# Side-chain replacements in a minibinder against an archaeal pyruvate kinase C-terminal domain-containing protein

The target is a pyruvate kinase C-terminal domain-containing protein from Archaea. Its site includes a pocket lined by A39, T40, H63, H95, I134 and M137, an exposed loop carrying F67 and A68, and a basic patch formed by R102, R105, K106, K122 and K129.

Target sequence: MSVKTYYFDKASSKHTGKVLALAKEYLIDNPDIEHVVVATTEGATGIAAAKEFPDNKVIVVSHQTGFAVENENELSDANRLQIEKLGAEVLTATHVFAGIARSFRKELGTWMTTEIVAVALKTFGQGTKVCAEIAMMAADAGLVPVDKDVVCVGGTGRGADTAWVIRPANSHAFTKMRMKACLCKPLEF

Starting binder sequence: HLSVSELLKILRNLLYDAKDGDEDAEEIIEAFFQYVREHYGPSDPDLIRKAYDMLDDMRDSDW

Modelled complex:
Amino acid sequence: MSVKTYYFDKASSKHTGKVLALAKEYLIDNPDIEHVVVATTEGATGIAAAKEFPDNKVIVVSHQTGFAVENENELSDANRLQIEKLGAEVLTATHVFAGIARSFRKELGTWMTTEIVAVALKTFGQGTKVCAEIAMMAADAGLVPVDKDVVCVGGTGRGADTAWVIRPANSHAFTKMRMKACLCKPLEF
Amino acid sequence: HLSVSELLKILRNLLYDAKDGDEDAEEIIEAFFQYVREHYGPSDPDLIRKAYDMLDDMRDSDW
Repeated sequence: MSVKTYYFDKASSKHTGKVLALAKEYLIDNPDIEHVVVATTEGATGIAAAKEFPDNKVIVVSHQTGFAVENENELSDANRLQIEKLGAEVLTATHVFAGIARSFRKELGTWMTTEIVAVALKTFGQGTKVCAEIAMMAADAGLVPVDKDVVCVGGTGRGADTAWVIRPANSHAFTKMRMKACLCKPLEF
Repeated sequence: HLSVSELLKILRNLLYDAKDGDEDAEEIIEAFFQYVREHYGPSDPDLIRKAYDMLDDMRDSDW
């Protein structure tokens, strides 16, 4: 069996519909994959994914609360409710690559292991790092198994430009994670 | 008068637009920092710090 990778010319939120369509094609051909993990900022990608994958367990991952503004989340209560009404689960939790390590980088200028790993993953595109991150966030929340493959959808800002087939891992066992197949990503990023 | 939270939400949206390649957003971001420094810098140093933190976070963040 071969898996084709679709390449966008550049990163853009405009690709969200195509990303979801490519992930859907893969899921139809691979019915043993039960879970789809999707990053969202304000909810639009999460709503679109919840509609696209009615036969899968959809985990929509928002930013941590306080990411942009203390005590606030970019994902509105209205969009969270809509995602949940569509049958998807919403996860809001600490970013596995950025938690405490980011505070030390900002205050002391010290780059710690988790953020260095994120930099390495970004050499495949920002959406690739997001796919790895949300897979582990979902695993640590008990929302995806670590012994089955999942499809992850991520992007560069709003929307999606990247999708991967991943074997998740808990964050404390990061090296057991497998980035197995790239379904799509941008060439320029 | 806009609150710190409202100003930071405006910057956040501009940064997302810039990540999507909007050149007008990039110019507006420059003007935003100039305006904030001129009008809020002495009276609200936390706004300037939070705005630069957001800029750094958004350049490092991927969604």

The 63-residue binder meets this site with helix 1, helix 3 and a short C-terminal tail. All structures and binding effects described here come from computation rather than measurement. Each variant is built on, and compared with, the best design so far, called the parent.

## R12M + Y16I + S61H

Consider R12M + Y16I + S61H, which is predicted to worsen binding. In the parent's helix 1, R12 forms a salt bridge with target E42 and Y16 hydrogen-bonds to target E74, while S61 in the tail rests against target F67. Methionine and isoleucine cannot supply those polar bonds, which may explain the loss, but the variant has no reliable placement from which to apportion blame.

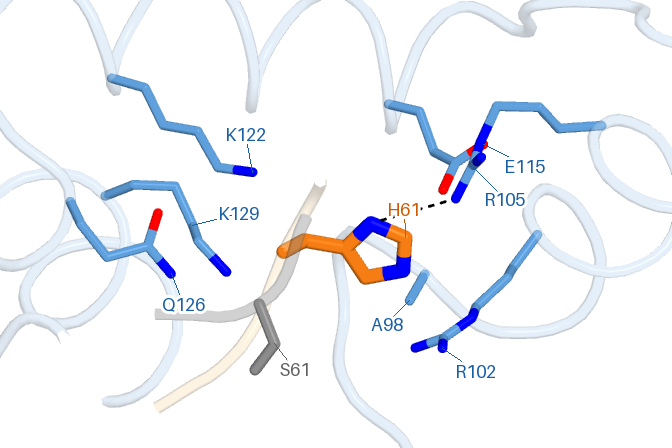
S61H near target R102, K122 and Q126, with the old side chain in gray, the new one in orange and target residues in blue. Only one of the repeated predictions is pictured each time, with dashes for its possible hydrogen bonds; the description keeps to bonds found in a majority of the models.

## K9L + D20Y

Following K9L + D20Y, predicted binding is reduced. Both sit in helix 1, where K9 pairs with target E72 and D20 hydrogen-bonds to the side chain and backbone of target S13. The new pose is uncertain, but leucine lacks the charge for the first contact and tyrosine is probably too bulky for the second.

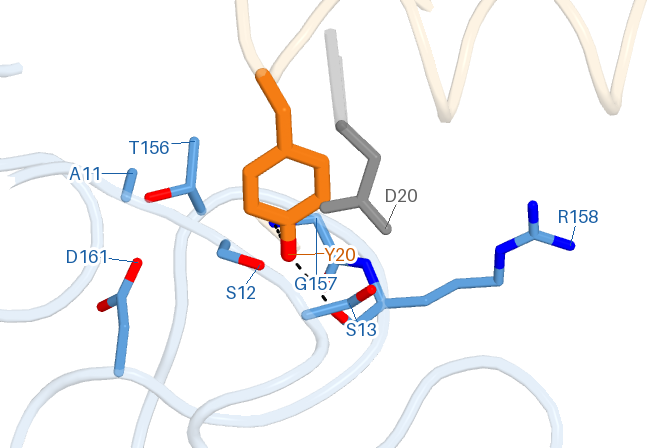
D20Y beside target S12, S13 and R158.

## D57W + D62T + W63Y

If the binder is given D57W + D62T + W63Y, it will likely bind about as well as the parent. In helix 3, position 57 trades salt bridges with target R102 and K106 for packing against target F67, A98 and R102. In the tail, T62 gives up the bridges to target K122 and K129 but hydrogen-bonds to target Q126 and T156. Y63 stays in the pocket, though it loses target T40, E133 and M137. Binder D53 and D56 take over the bridges to K106 and R102, so gains and losses may cancel. The parent is retained.

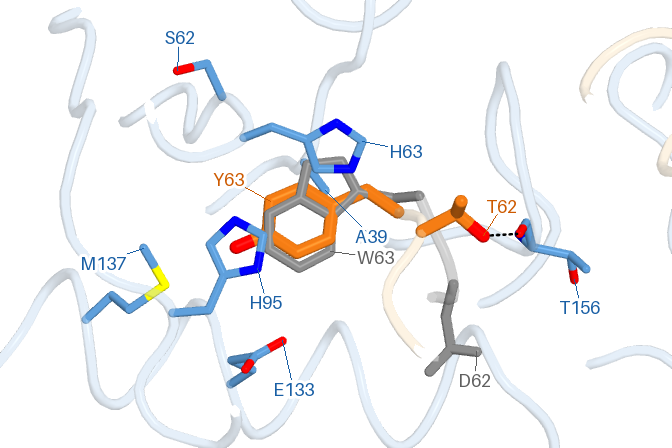
W63Y and D62T among target H63, H95, M137 and T156.

## S5K + D17Q

According to the prediction, the S5K + D17Q variant binds worse than the parent. These helix 1 positions originally provide a hydrogen bond to target E72 and a salt bridge with target R158, respectively. Lysine might seem a good partner for E72, while glutamine forfeits the charge facing R158, but no dependable pose shows what either does.

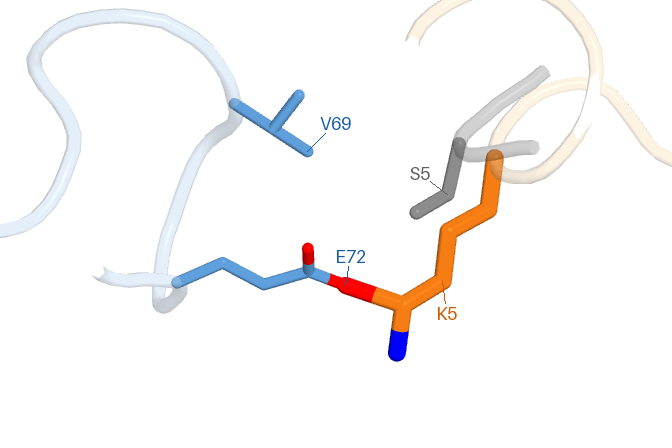
S5K near target V69 and E72.

## D20S

Consider D20S, which is expected to weaken binding. This single replacement isolates the aspartate that bonds to target S13. Although the variant cannot be placed with confidence, serine is probably too short, and too weak a hydrogen-bond acceptor, to stand in for the carboxylate.

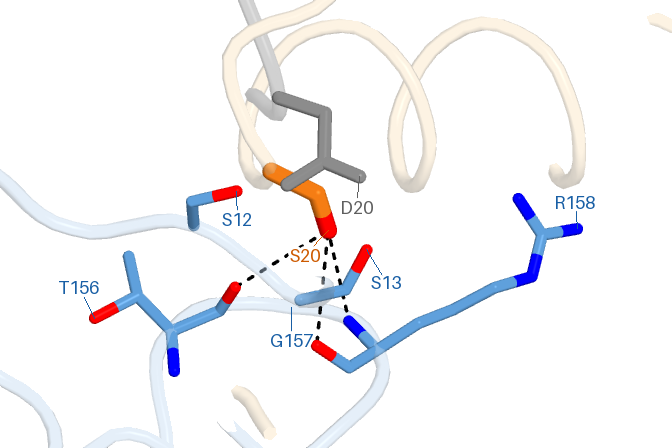
D20S next to target S12, S13 and T156.

## D62G

Following D62G, predicted binding is enhanced. The tail aspartate forms salt bridges with target K122 and K129 and lies against target Q126 and V130, whereas glycine makes only a backbone hydrogen bond to Q126. The lost contacts do not explain the gain. Glycine's flexibility may instead let the neighbouring binder W63 settle more easily into its pocket. This variant becomes the parent.

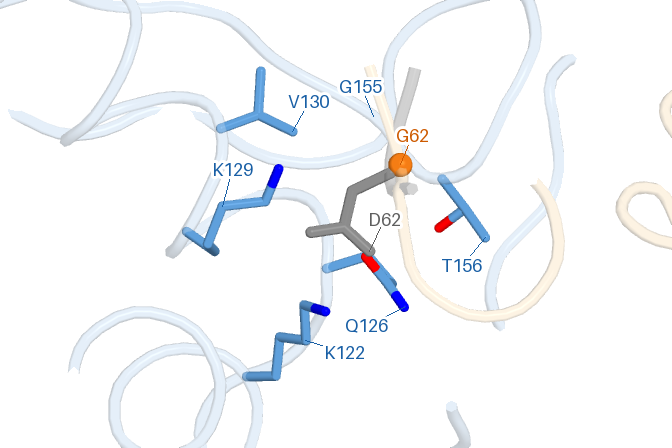
D62G near target K122, Q126 and K129.

## N13S + M54E + D57S

If the binder is given N13S + M54E + D57S, it will likely bind far worse. In the parent, N13 hydrogen-bonds to target R158, M54 in helix 3 covers target A68, and D57 faces target R102 and K106. The serines may fall short of these partners, and glutamate puts a charge against a nonpolar surface. With the binding mode unresolved, the effects cannot be separated.

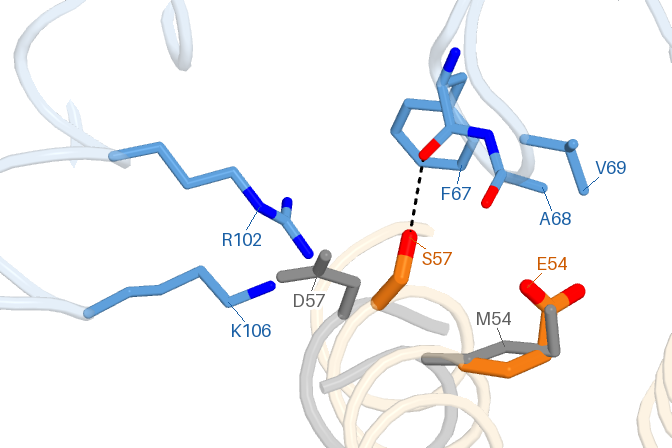
D57S and M54E near target F67, A68, R102 and K106.

## R59M + D60E

According to the prediction, the R59M + D60E variant binds better than the parent. At the end of helix 3, position 59 only grazes target Q126 as either residue. E60 keeps the salt bridge with target R105 and the backbone hydrogen bond to target K122, and adds one to Q126. Glutamate's longer reach may help, as may removing an arginine near the basic patch. Both replacements are carried forward.

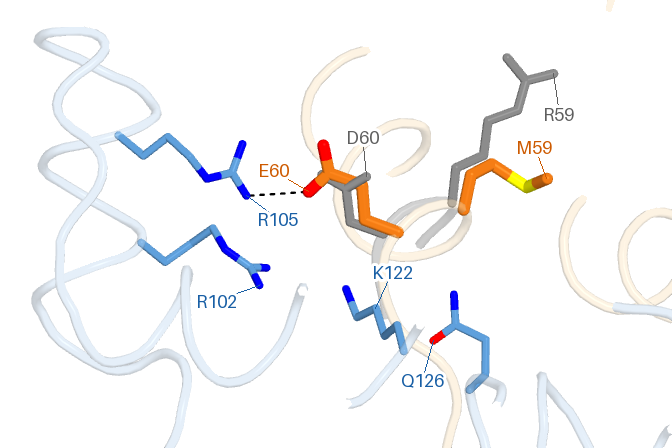
D60E and R59M near target R105, K122 and Q126.

## D20N + M58A

Consider D20N + M58A, which is predicted to worsen binding greatly. Asparagine keeps the shape of the aspartate at target S13 but not its charge, and alanine strips away most of the helix 3 side chain lying on target F67. Either could matter, and the model offers no trustworthy pose to decide between them.

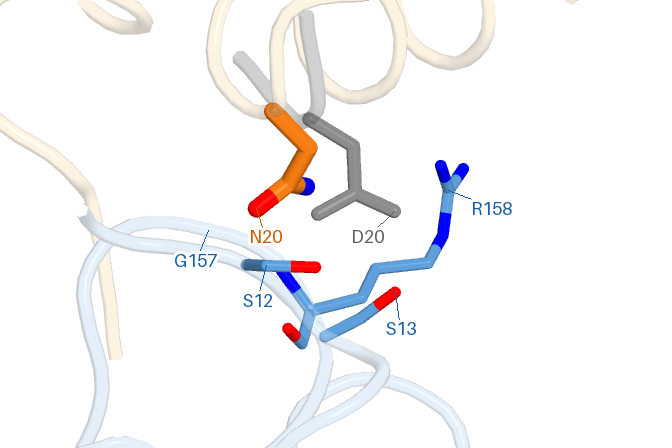
D20N beside target S12, S13 and R158.

## L8H + N13R + D57E

Following L8H + N13R + D57E, predicted binding is sharply reduced, and the complex is poorly defined. L8 in helix 1 only brushes target V69. An arginine in place of N13 could repel its partner, target R158. Glutamate preserves the charge of D57 but may fit less well among target F67, R102 and K106.

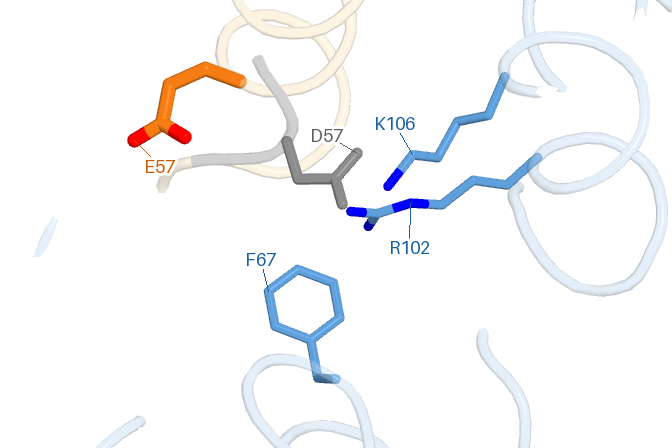
D57E among target F67, R102 and K106.

## L8A + D53N

If the binder is given L8A + D53N, it will likely bind much worse, with no well-determined pose. L8 and D53 make only marginal contact with target V69 and K106, respectively, so contacts do not explain the drop. Leucine may support the binder's own fold, or aspartate may attract the basic patch from a distance.

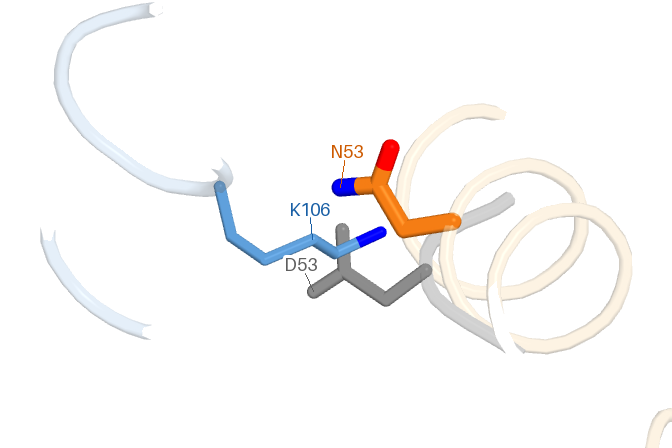
D53N near target K106.

## D17L + W63K

According to the prediction, the D17L + W63K variant binds far worse than the parent. Leucine cannot keep the salt bridge with target R158. Lysine replaces the ring that fills the pocket around target A39, H95, I134 and M137, and burying its charge there would probably be costly. The variant's position is too uncertain to confirm this.

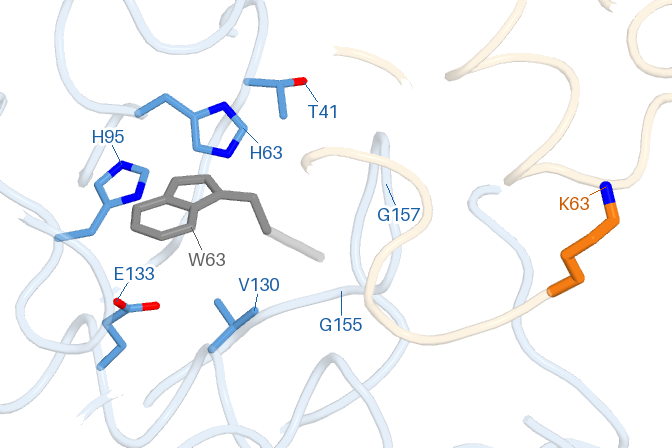
W63K laid onto the parent's pose, among target H63, H95 and E133.

## R12Y + D57N + E60M

Consider R12Y + D57N + E60M, which is predicted to improve binding. Y12 exchanges the salt bridge with target E42 for hydrogen bonds to target E42 and E74, while still covering target A68. N57 gives up its salt bridges but hydrogen-bonds to target K106 and the backbone of target F67. M60 lies along target R105 and W111, and binder D56 takes over the bridge to R105. Binder K9 and D17 lose their own salt bridges. Closer packing and well-placed hydrogen bonds appear to outweigh the lost charge pairs, and all three replacements enter the new parent.

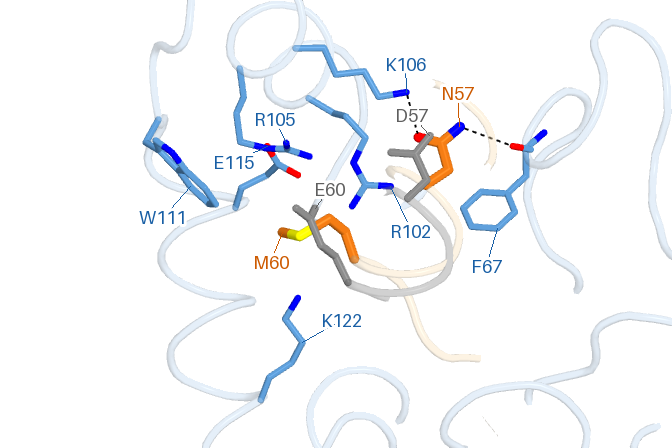
E60M and D57N near target F67, R105, K106 and W111.

## Y12F + M60F + S61Y

Following Y12F + M60F + S61Y, predicted binding is greatly reduced. Without a hydroxyl, F12 loses the hydrogen bonds to target E42 and E74. F60 leaves target R105 for target E115 and V119, keeping W111, while Y61 hydrogen-bonds to R105 and E115. Binder Y16 and N57 also lose their bonds to target E74 and K106. The new aromatic contacts apparently cannot repay the disrupted polar network.

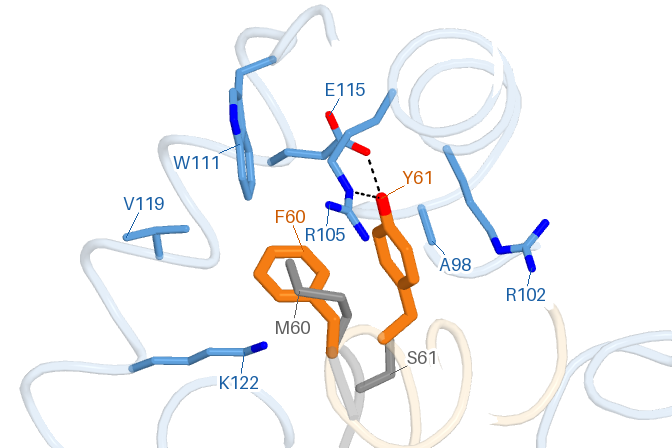
S61Y and M60F among target R102, R105, W111 and E115.

## D53T + S61D

If the binder is given D53T + S61D, it will likely bind much as the parent does. T53 loses the salt bridge with target K106, which binder D56 picks up. D61 stays against target F67 and turns a hydrogen bond to target R102 into salt bridges with target R102 and K129. In effect a negative charge moves along the basic patch, plausibly an even trade, and the parent is kept.

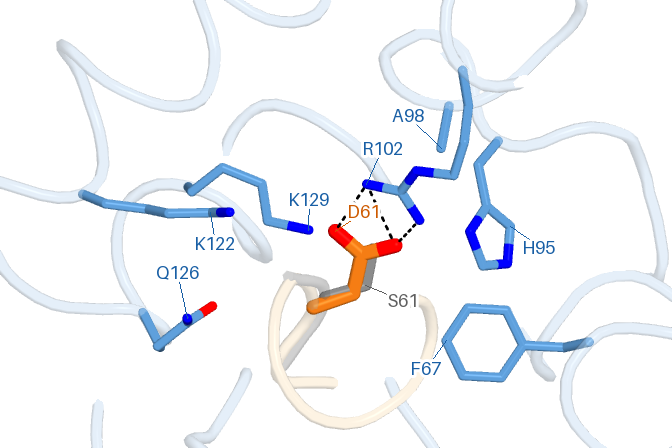
S61D near target F67, R102 and K129.

## K19T + G62Q + W63Q

According to the prediction, the K19T + G62Q + W63Q variant binds far worse than the parent and cannot be reliably positioned. Threonine probably cannot reach the backbone of target T156 as K19 does from helix 1. The glutamines remove both the tail's flexible glycine and its pocket-filling ring. Loss of the ring is a plausible cause, but it is not isolated.

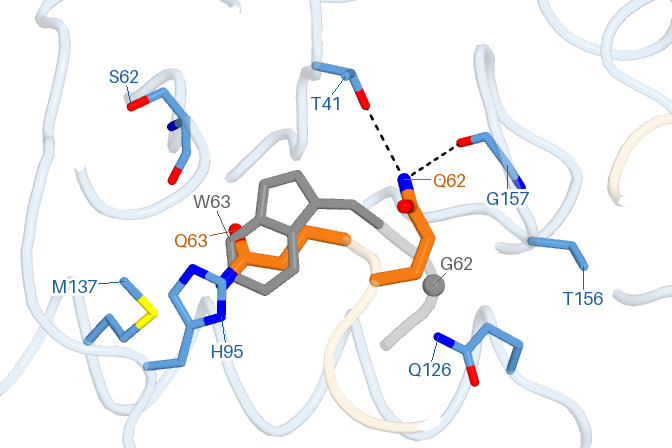
W63Q and G62Q near target H95, Q126 and M137.

## D56S + M58Y

Consider D56S + M58Y, which is expected to weaken binding substantially. S56 loses the salt bridge with target R105 and only skims target R105 and K106. Y58 makes no lasting contact where methionine lay against target F67. Binder Y12 and Y16 also lose hydrogen bonds to target E42 and E74, respectively. Although binder D17 regains target R158, the changes suggest that loosening helix 3 unsettles helix 1 too.

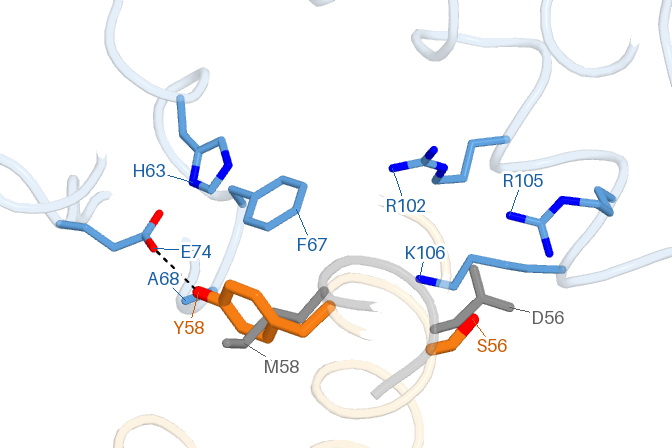
D56S and M58Y near target F67, R105 and K106.

## The resulting design

The best design differs from the start by R12Y + D57N + R59M + D60M + D62G. It is predicted to bind far better, with a confidently modelled interface.

Final binder sequence: HLSVSELLKILYNLLYDAKDGDEDAEEIIEAFFQYVREHYGPSDPDLIRKAYDMLDNMMMSGW

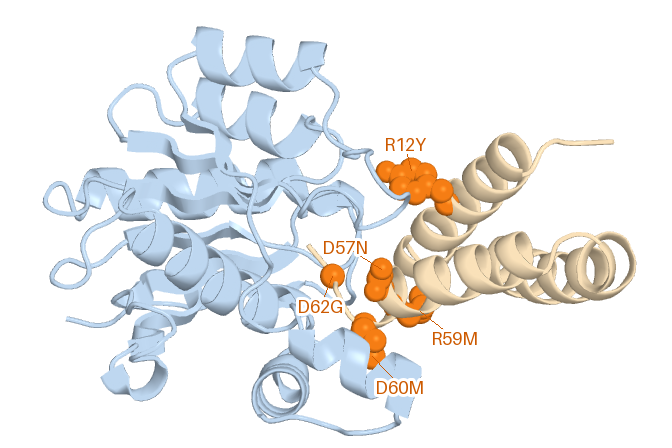
The final complex, with the target in pale blue, the binder in pale orange and the side chains that differ from the start as orange spheres.

## What the target wants from a binder

In the binder's tail, the predictions favor an aromatic residue at 63 to fill the pocket, preferably tryptophan, although tyrosine is tolerated in one combination. They favor glycine at 62 and a small polar or acidic residue at 61.

In helix 1, they favor tyrosines at 12 and 16 to hydrogen-bond with the target's E42 and E74, and aspartate at 20 to hold target S13. N13 and K19 supply further hydrogen bonds to target R158 and T156.

In helix 3, they favor methionines at 54, 58 and 60 against target A68, F67 and W111, asparagine at 57, and aspartates at 53 and 56 facing target K106 and R105. Some negative charge suits the basic patch, but additional salt bridges do not by themselves improve predicted binding.

The predictions argue against lysine or glutamine in the pocket, replacing D20, removing the hydroxyl at 12, crowding 60 and 61 with aromatic rings, and disturbing L8 or M58. Only D20S and D62G are tested alone, so the other preferences are inferences from combined replacements and modelled contacts.